How can a small protein grip a surface that mixes greasy side chains, an exposed strand edge and positively charged arginines? This site on the LexA repressor of Enterobacteriaceae presents all three to a 77-residue minibinder.

Target sequence: MEYSVEDARQMFNGRKQEQIRIINVRGDSMSGTIEPGDLLFVDISVQHFDGDGIYAFIYDDTSHVKRLQKMKDKLLVISDNPTYRPWEPIEKEEMNKIFVFGKVIGSMPQTYRKHG

Starting binder: GIDQEKVIKEVMKKFRETKEKGEEFSKSLEVVGEKNGEIKPAKVDLFYPKERLNKMTDEDKEDFLRRLLDVIEVLFQ

Computed backbone of the complex, before any changes:
């Protein structure tokens, strides 16, 4: 618990509570980085692509948590779980189809007791 | 700060009610804290599939809530 609080201070870095929404991870597409059941701390003041990182967003009426990376005129949508294929890059003209909910600034396990 | 014991008591009640119904836990919560004399909420979406909820002891759930509330409390300091 002690290291969690110090990590939280660094993560929040002066952000106000109204900037933060805490949501859970339901899928495994970001496994290796964020595991199913983890809680995400999301900066919801970030409502557009604001540099490479992990984002919560809506595309085609479906919620997603993925790594977004800008590459020239394209936006890459990457699952950190290598068993998932990357999306076709999103062209500049189609970037308005992504509705960013916020930028993921950190995560914590929802539980880590595992009884085999 | 946050009245953690009050929050834990309230959420544990919801966990038990959900478990009694045999349902998954999927709730949006407002964790209320005080900063500089002002009362402010932090919004939390918790999800526990039925299988995971059934496997957790009350101690497991309380330990999780304490960890979460310790982190959230940073926003109210």
């Amino acid at each position: 618990m002690e290291y969690s609080v110090e990590d939280a201070r660094q993560m929040f870095n002066g952000r106000k509570q109204e900037q933060i929404r805490i949501i859970n991870v339901r899928g495994d597409s970001m496994s290796g980085t964020i595991e199913p059941g983890d809680l995400l701390f999301v900066d919801i003041s970030v409502q557009h692509f604001d540099g490479d990182g992990i984002y919560a967003f809506i595309y085609d009426d479906t919620s997603h948590v993925k790594r977004l990376q800008k590459m020239k005129d394209k936006l890459l949508v990457i699952s950190d779980n290598p068993t998932y294929r990357p999306w076709e890059p999103i062209e500049k003209e189609e970037m308005n189809k992504i509705f960013v909910f916020g930028k993921v600034i950190g995560s914590m396990p929802q539980t880590y007791r595992k009884h085999g | 700060g946050i009245d953690q014991e009050k929050v834990i008591k309230e959420v544990m009640k919801k966990f038990r009610e959900t478990k009694e119904k045999g349902e998954e836990f999927s709730k949006s919560l407002e964790v209320v804290g005080e900063k500089n004399g002002e009362i402010k909420p932090a919004k939390v979406d918790l999800f526990y599939p039925k299988e995971r909820l059934n496997k957790m002891t009350d101690e497991d759930k309380e330990d999780f809530l304490r960890r979460l509330l310790d982190v959230i409390e940073v926003l109210f300091q």

At the start, the binder's second strand pairs with the backbone of target Ile22, and its third helix lies across target Phe12, Leu39, Phe41 and Met108. Each trial mutates the best binder so far, called the parent. All structures and binding changes here come from computation, and none has been observed experimentally.

What do Val44Phe and Tyr48Ser, both in the second strand, do to the starting binder?

Prediction: The variant is far inferior by the score, and the model cannot place it reliably. In the parent, binder Val44 rests on target Ile22 and binder Tyr48 on target Gln110. Phenylalanine may crowd the first site while serine leaves the second bare, but their effects cannot be separated.

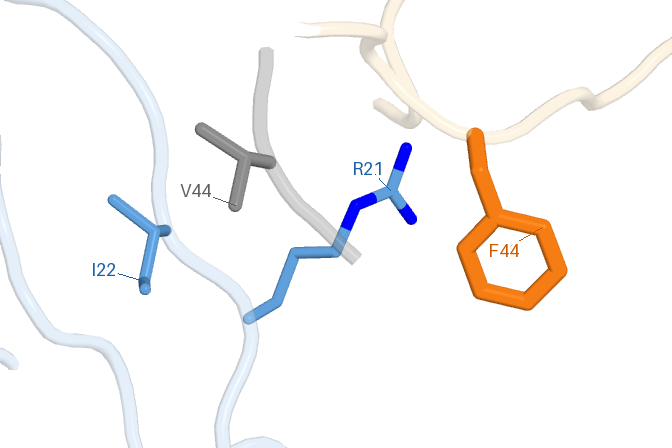
Val44Phe is overlaid on the parent's pose near target Arg21 and Ile22, with the old side chain gray, the new one orange and target residues blue. Dashes in these pictures mark polar contacts in a single prediction; only those that persist from model to model count as bonds in the text.

How does Met56Tyr, in a binder loop, fare?

Prediction: Computed affinity is higher, and this variant becomes the parent. Methionine only grazes target Thr111, whereas tyrosine packs against it, perhaps because a flat, rigid ring offers a steadier surface. Binder Leu68 also gains contact with target Phe41.

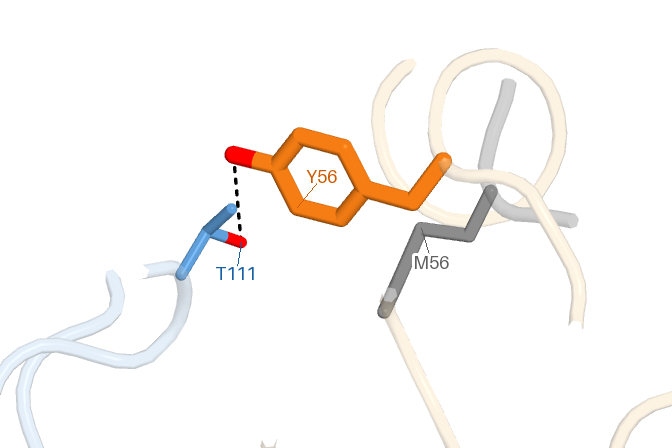
Met56Tyr is shown beside target Thr111.

What happens when Lys40Leu and Lys43Ala in the second strand join Phe64Tyr in the third helix?

Prediction: This combination is inferior by the score. The new hydroxyl bonds to the backbone of target Met108, but binder Leu40 scarcely reaches target Gln17, and binder Ala43 loses both the packing on target Arg21 and the backbone bond to target Ile22. Binder Asp45 loses its salt bridge and backbone pairing too, suggesting that the strand has loosened.

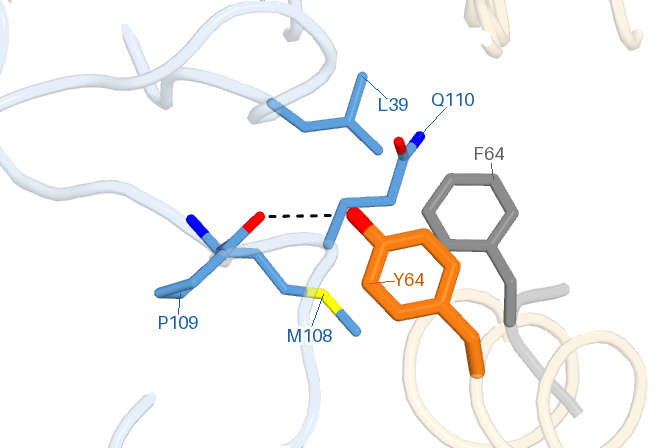
Phe64Tyr appears among target Leu39, Met108, Pro109 and Gln110.

What is the effect of Lys61Tyr in the third helix?

Prediction: Modelled affinity is lower. The lysine has no lasting contact with LexA, and the tyrosine merely brushes target Gln110. The contacts do not explain the decline.

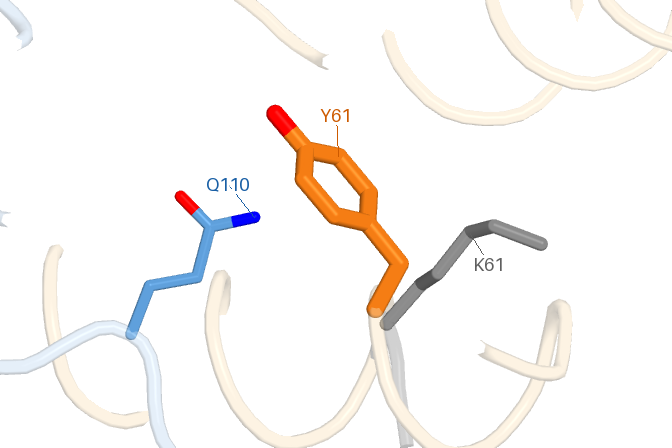
Lys61Tyr is shown with target Gln110.

How do Phe64Tyr and Val71Ile, both in the third helix, compare with the parent?

Prediction: Together they give lower predicted affinity. Binder Tyr64 adds target Tyr112 to its neighbours, while binder Ile71 touches the same residues as valine. Elsewhere, binder Phe47 loses a backbone hydrogen bond to target Asn24, so the extra bulk may shift the strand.

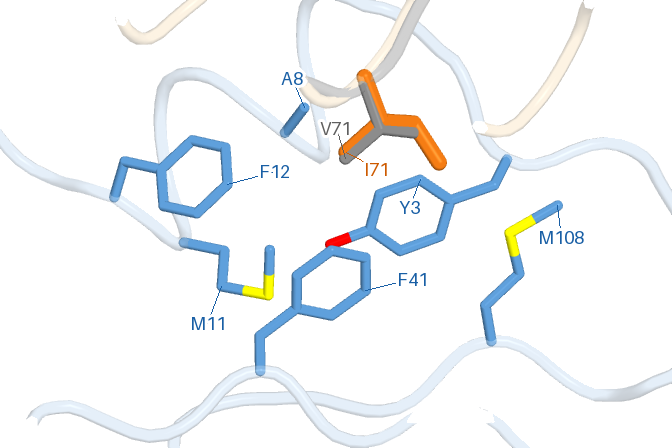
Val71Ile is drawn with target Tyr3, Ala8, Phe12 and Phe41.

And what of Phe64Leu alone?

Prediction: Leucine is inferior to phenylalanine by the score. It touches target Gln110 and Tyr112 but gives up target Leu39 and Met108. The smaller side chain probably cannot cover this nonpolar patch, and a new bond from binder Arg52 to the backbone of target Pro36 does not compensate.

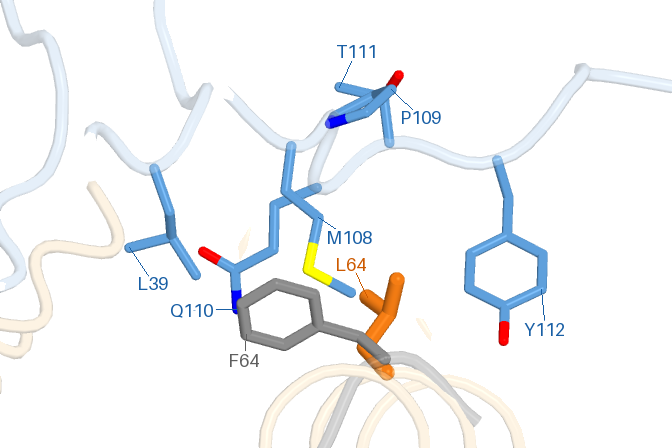
Phe64Leu appears with target Leu39, Met108, Gln110 and Tyr112.

What follows from Ser26Lys in the first strand, Phe47Tyr in the second, and Phe64Tyr?

Prediction: Expected affinity is lower. Both tyrosines keep the old contacts, and binder Tyr64 also reaches target Tyr112 and bonds to the backbone of target Met108. However, binder Ser26 hydrogen-bonds to target Arg26, and lysine replaces that bond with a nearby positive charge. Repulsion is a plausible cause, though this trial does not isolate it.

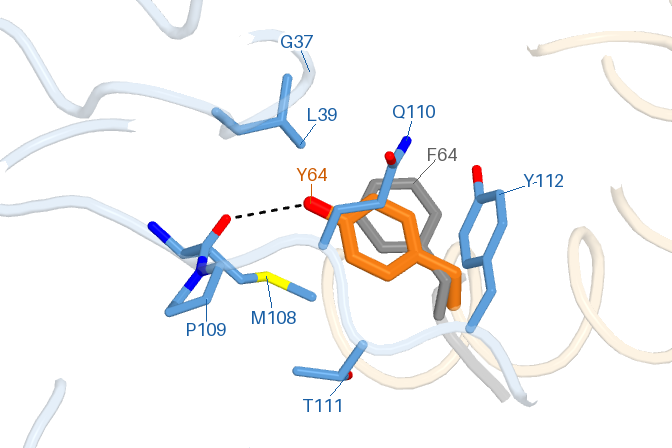
Phe64Tyr is shown near target Leu39, Met108, Gln110 and Tyr112.

Where does Ala42Val in the second strand lead when paired with Phe64Tyr?

Prediction: The pair is superior by the score, and both mutations are carried forward. Valine's branched side chain reaches target Gln17, which alanine does not steadily touch. Tyrosine keeps the ring's packing, adds target Pro109 and bonds to the backbone of target Met108. Either mutation could supply the gain, which comes even though binder Lys43 now lies near the like charge of target Arg21.

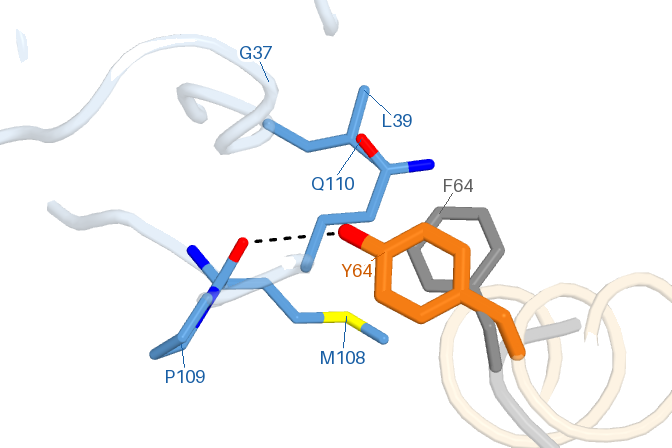
Phe64Tyr is drawn beside target Gly37, Leu39, Met108, Pro109 and Gln110.

How does the second strand respond to Lys40Tyr, Val42His and Asp45Phe?

Prediction: Computed affinity is far lower, with no dependable bound arrangement. In the parent, binder Lys40 and Val42 lean on target Gln17, while binder Asp45 forms a salt bridge with target Arg21 and backbone bonds with target Ile22 and Asn24. Phenylalanine cannot keep the charge pair, and three new rings may obstruct strand pairing.

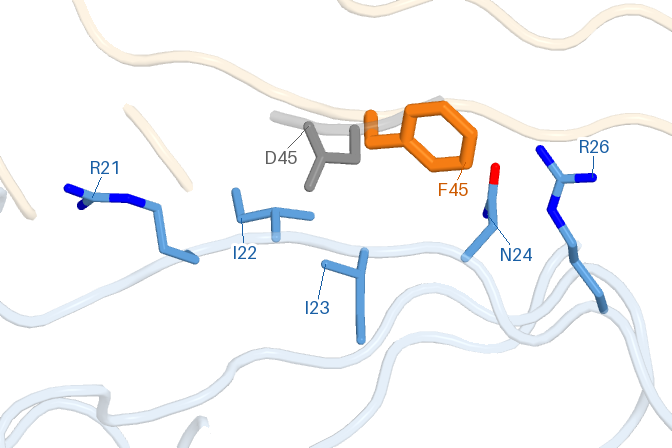
Asp45Phe is shown with target Arg21, Ile22, Ile23, Asn24 and Arg26.

What comes of combining Lys43Glu in the second strand with Val71Trp in the third helix?

Prediction: By the score, the result is inferior. Glutamate turns the like-charge encounter with target Arg21 into a salt bridge. Tryptophan spreads onto target Tyr3, Ser4, Asp7 and Met11 but leaves target Phe12, and binder Ser26, Asp45 and Val74 each lose a contact. The large ring may displace the binder enough to outweigh the new interactions.

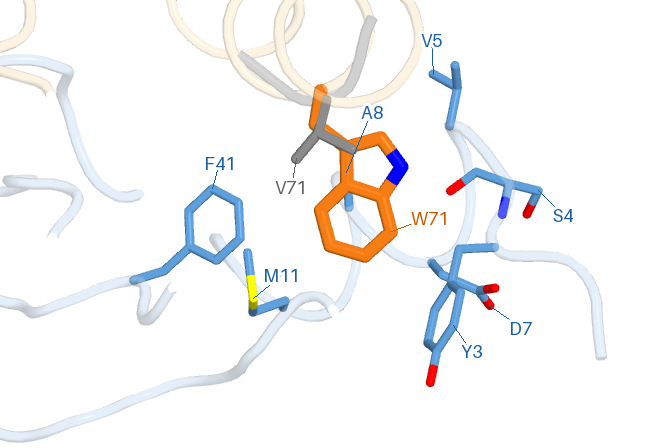
Val71Trp appears among target Tyr3, Ser4, Asp7, Ala8, Met11 and Phe41.

What do Leu46Phe and Tyr48Lys bring to the second strand?

Prediction: They leave the design far inferior by the score, and its position on LexA becomes uncertain. Binder Leu46 normally meets target Leu39, where a rigid ring may not fit. Lysine may also fail to reproduce the packing and hydrogen bond between binder Tyr48 and target Gln110.

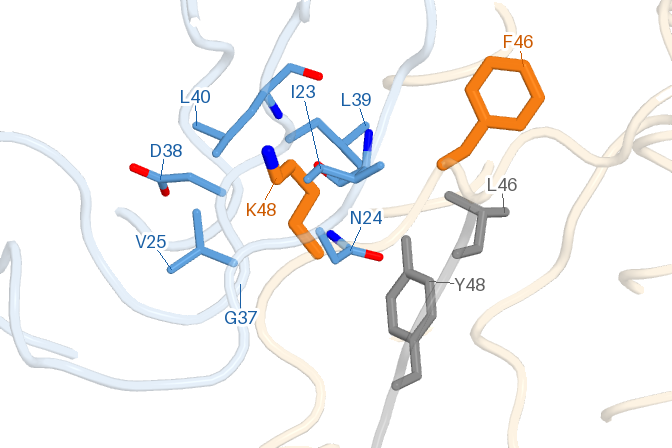
Leu46Phe and Tyr48Lys are superimposed on the parent's pose near target Asn24, Gly37, Asp38 and Leu39.

What if Lys27Leu in the first strand accompanies the loop reversion Tyr56Met?

Prediction: Affinity is predicted to be lower. Neither position holds a steady target contact in this parent or in the variant. Yet binder Ser26, Asp45 and Tyr64 lose hydrogen bonds to target Arg26, Asn24 and Met108, respectively. The effect seems indirect, possibly passing through the binder's own fold.

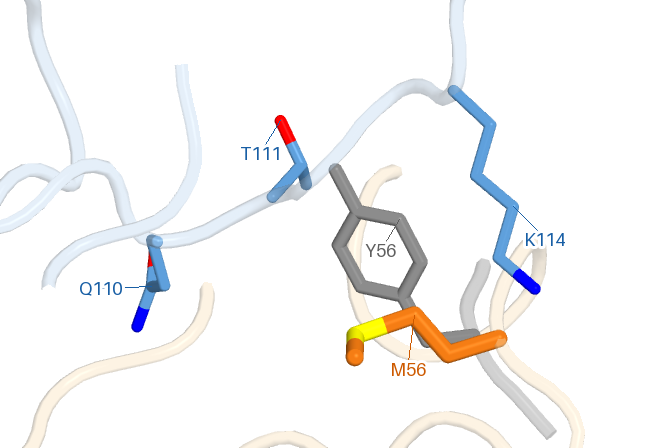
Tyr56Met is drawn with target Gln110, Thr111 and Lys114.

How do Arg67Lys and Leu75Arg in the third helix turn out?

Prediction: Modelled affinity is much lower, and no trustworthy complex emerges. In the parent, binder Arg67 lies against target Met108, and binder Leu75 nestles among target Phe12, Gln17 and Ile20. Burying a charge in that largely nonpolar spot is probably costly, although the lysine may contribute too.

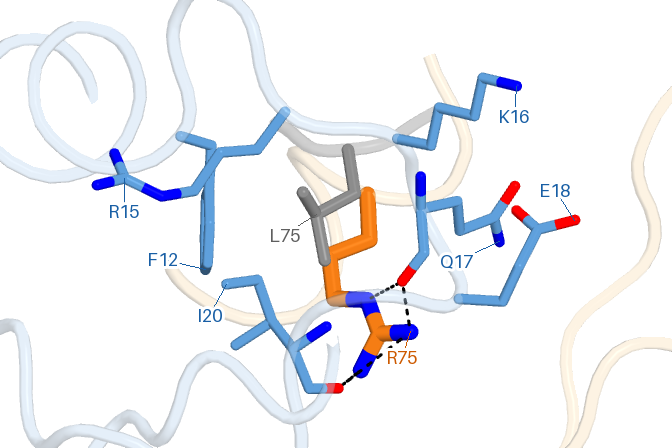
Leu75Arg is shown near target Phe12, Arg15, Gln17 and Ile20.

What does Phe47Tyr do by itself?

Prediction: Expected affinity is essentially unchanged. Either ring packs against target Asn24 and Arg26, and the backbone bond to target Asn24 persists. The hydroxyl appears to add little, and although binder Arg52 now rests on target Gln110, the parent is retained.

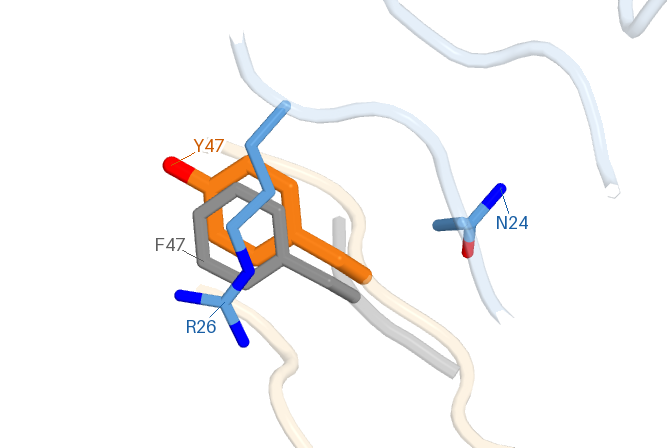
Phe47Tyr appears beside target Asn24 and Arg26.

What results from Arg52Tyr in the second helix and Leu68Trp in the third?

Prediction: This variant is inferior by the score. Binder Tyr52 settles on target Gln110, which arginine only skims. Binder Leu68 contacts target Ile22, Leu39, Phe41 and Met108, but tryptophan keeps only target Leu39 and Met108. Binder Ser26 and Asp45 also lose hydrogen bonds, as might happen if an oversized ring wedged the surfaces apart.

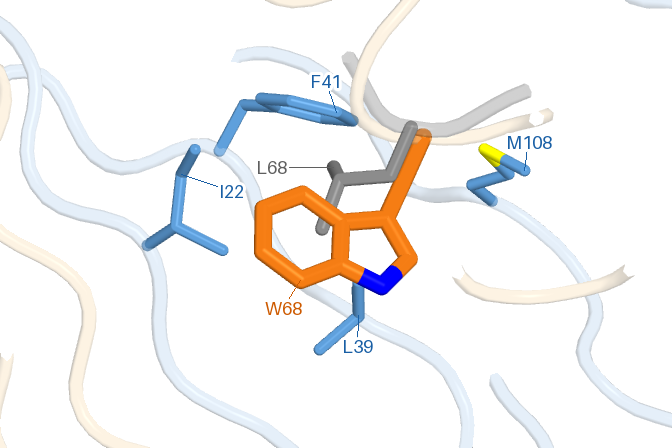
Leu68Trp is drawn among target Ile22, Leu39, Phe41 and Met108.

How does the parent change with Lys43Ile in the second strand, plus Asp60Glu and Val71Ile in the third helix?

Prediction: Computed affinity is higher, and all three mutations enter the parent. Binder Ile43 keeps the packing on target Arg21 and the backbone bond to target Ile22 while shedding the positive charge. Binder Ile71 adds target Tyr3 and Met108 to valine's contacts, and binder position 60 stays clear of LexA. Reduced repulsion and fuller packing are plausible reasons, but Val71Ile also appears in an earlier losing pair, so its own value is uncertain.

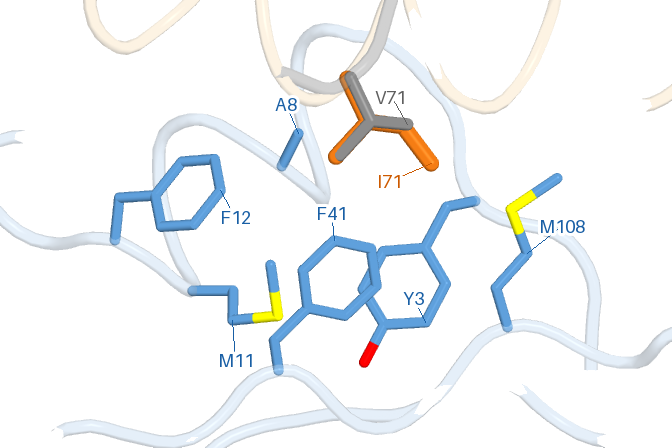
Val71Ile is shown with target Tyr3, Ala8, Phe12, Phe41 and Met108.

What is the outcome of Arg52Thr in the second helix?

Prediction: Threonine gives lower predicted affinity. In this parent, binder Arg52 hydrogen-bonds to target Gln110, and threonine seems too short to reach LexA. Binder Ser26 also loses its bond to target Arg26, and binder Phe47 its packing on target Asn24.

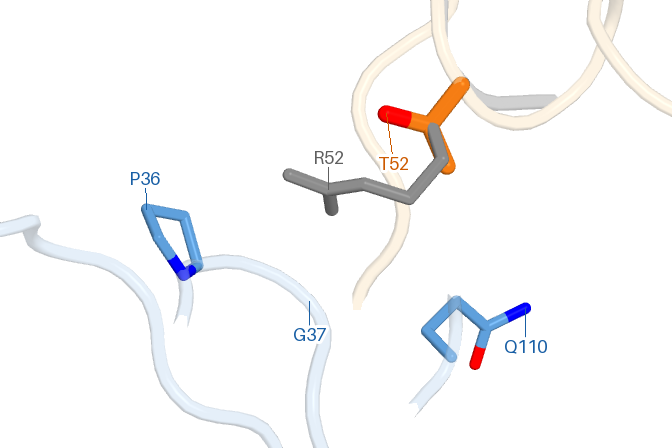
Arg52Thr appears with target Pro36, Gly37 and Gln110.

What about Phe47Asn and Tyr48Arg in the second strand, together with Tyr64Ile?

Prediction: The design is far inferior by the score and cannot be docked convincingly. In the parent, binder Phe47 covers target Asn24 and Arg26, binder Tyr64 spans target Leu39 and Met108 through Gln110, and binder Tyr48 makes only glancing contact. Losing three rings probably removes too much packing surface, and the new arginine adds charge near an already positive region.

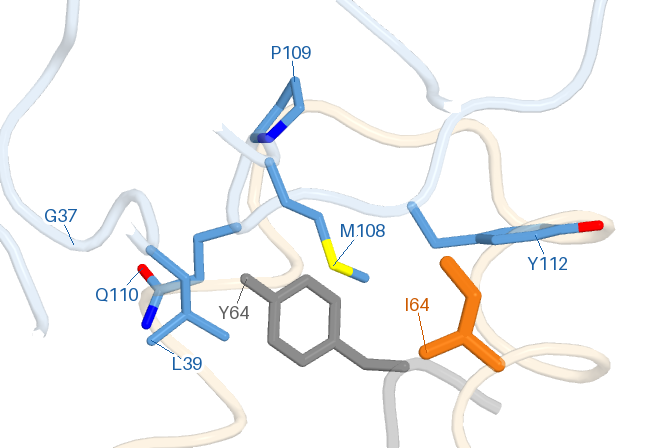
Tyr64Ile is laid onto the parent's pose beside target Leu39, Met108, Pro109 and Gln110.

What does the reversion Tyr64Phe do alone?

Prediction: The two designs are about level by the score, so tyrosine stays. Phenylalanine keeps target Leu39, Met108 and Gln110 but not Pro109. Binder Arg67 gains bonds to the backbone of target Pro109 and Gln110, and binder Leu68 reaches target Ile22, while binder Ser26 loses its hydrogen bond. The ring seems to matter more than the hydroxyl.

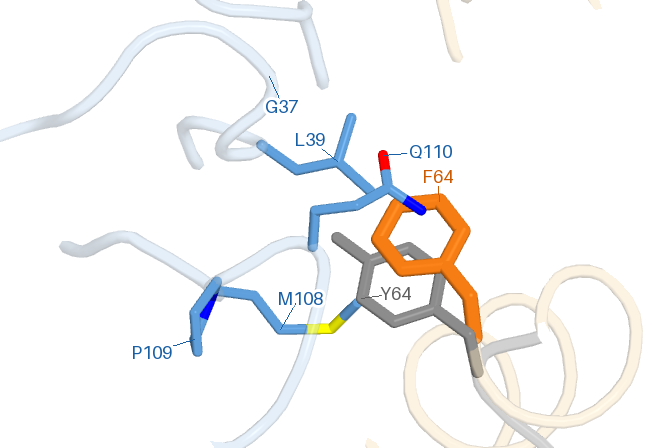
Tyr64Phe is drawn near target Leu39, Met108, Pro109 and Gln110.

The best design overall carries Ala42Val, Lys43Ile, Met56Tyr, Asp60Glu, Phe64Tyr and Val71Ile. Its predicted affinity is far higher than the starting binder's, and its interface is modelled with confidence.

Final binder: GIDQEKVIKEVMKKFRETKEKGEEFSKSLEVVGEKNGEIKPVIVDLFYPKERLNKYTDEEKEDYLRRLLDIIEVLFQ

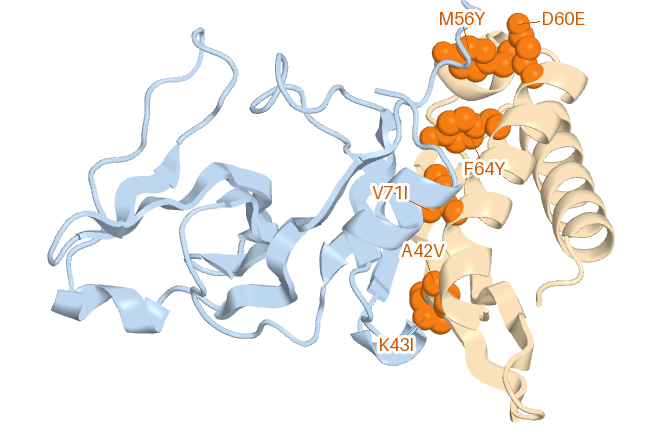
The final complex shows LexA in pale blue and the binder in pale orange, with side chains that differ from the start as orange spheres.

For this target, the predictions favor a binder strand whose backbone at positions 43 and 45 pairs with target Ile22 and Asn24. Along that strand, the best design uses Val42 against target Gln17, uncharged Ile43 and acidic Asp45 beside target Arg21, modest aliphatic side chains at 44 and 46, and an aromatic ring at 47. At the rim, the models favor binder Ser26 bonding to target Arg26 and a long polar side chain, binder Arg52, reaching target Gln110. Tyrosine is preferred to methionine at binder position 56, although its direct contact does not persist.

On the binder's third helix, the predictions favor phenylalanine or tyrosine at 64 over target Leu39 and Met108, with medium-sized hydrophobic residues at 68, 71 and 75 covering the patch around target Phe12 and Phe41. The cautions come mostly from combined mutations and are therefore less certain. They argue against tryptophan at binder positions 68 and 71, new rings at 44 through 46, positive charge at 26 or 75, and removal of the rings at 47, 48 and 64.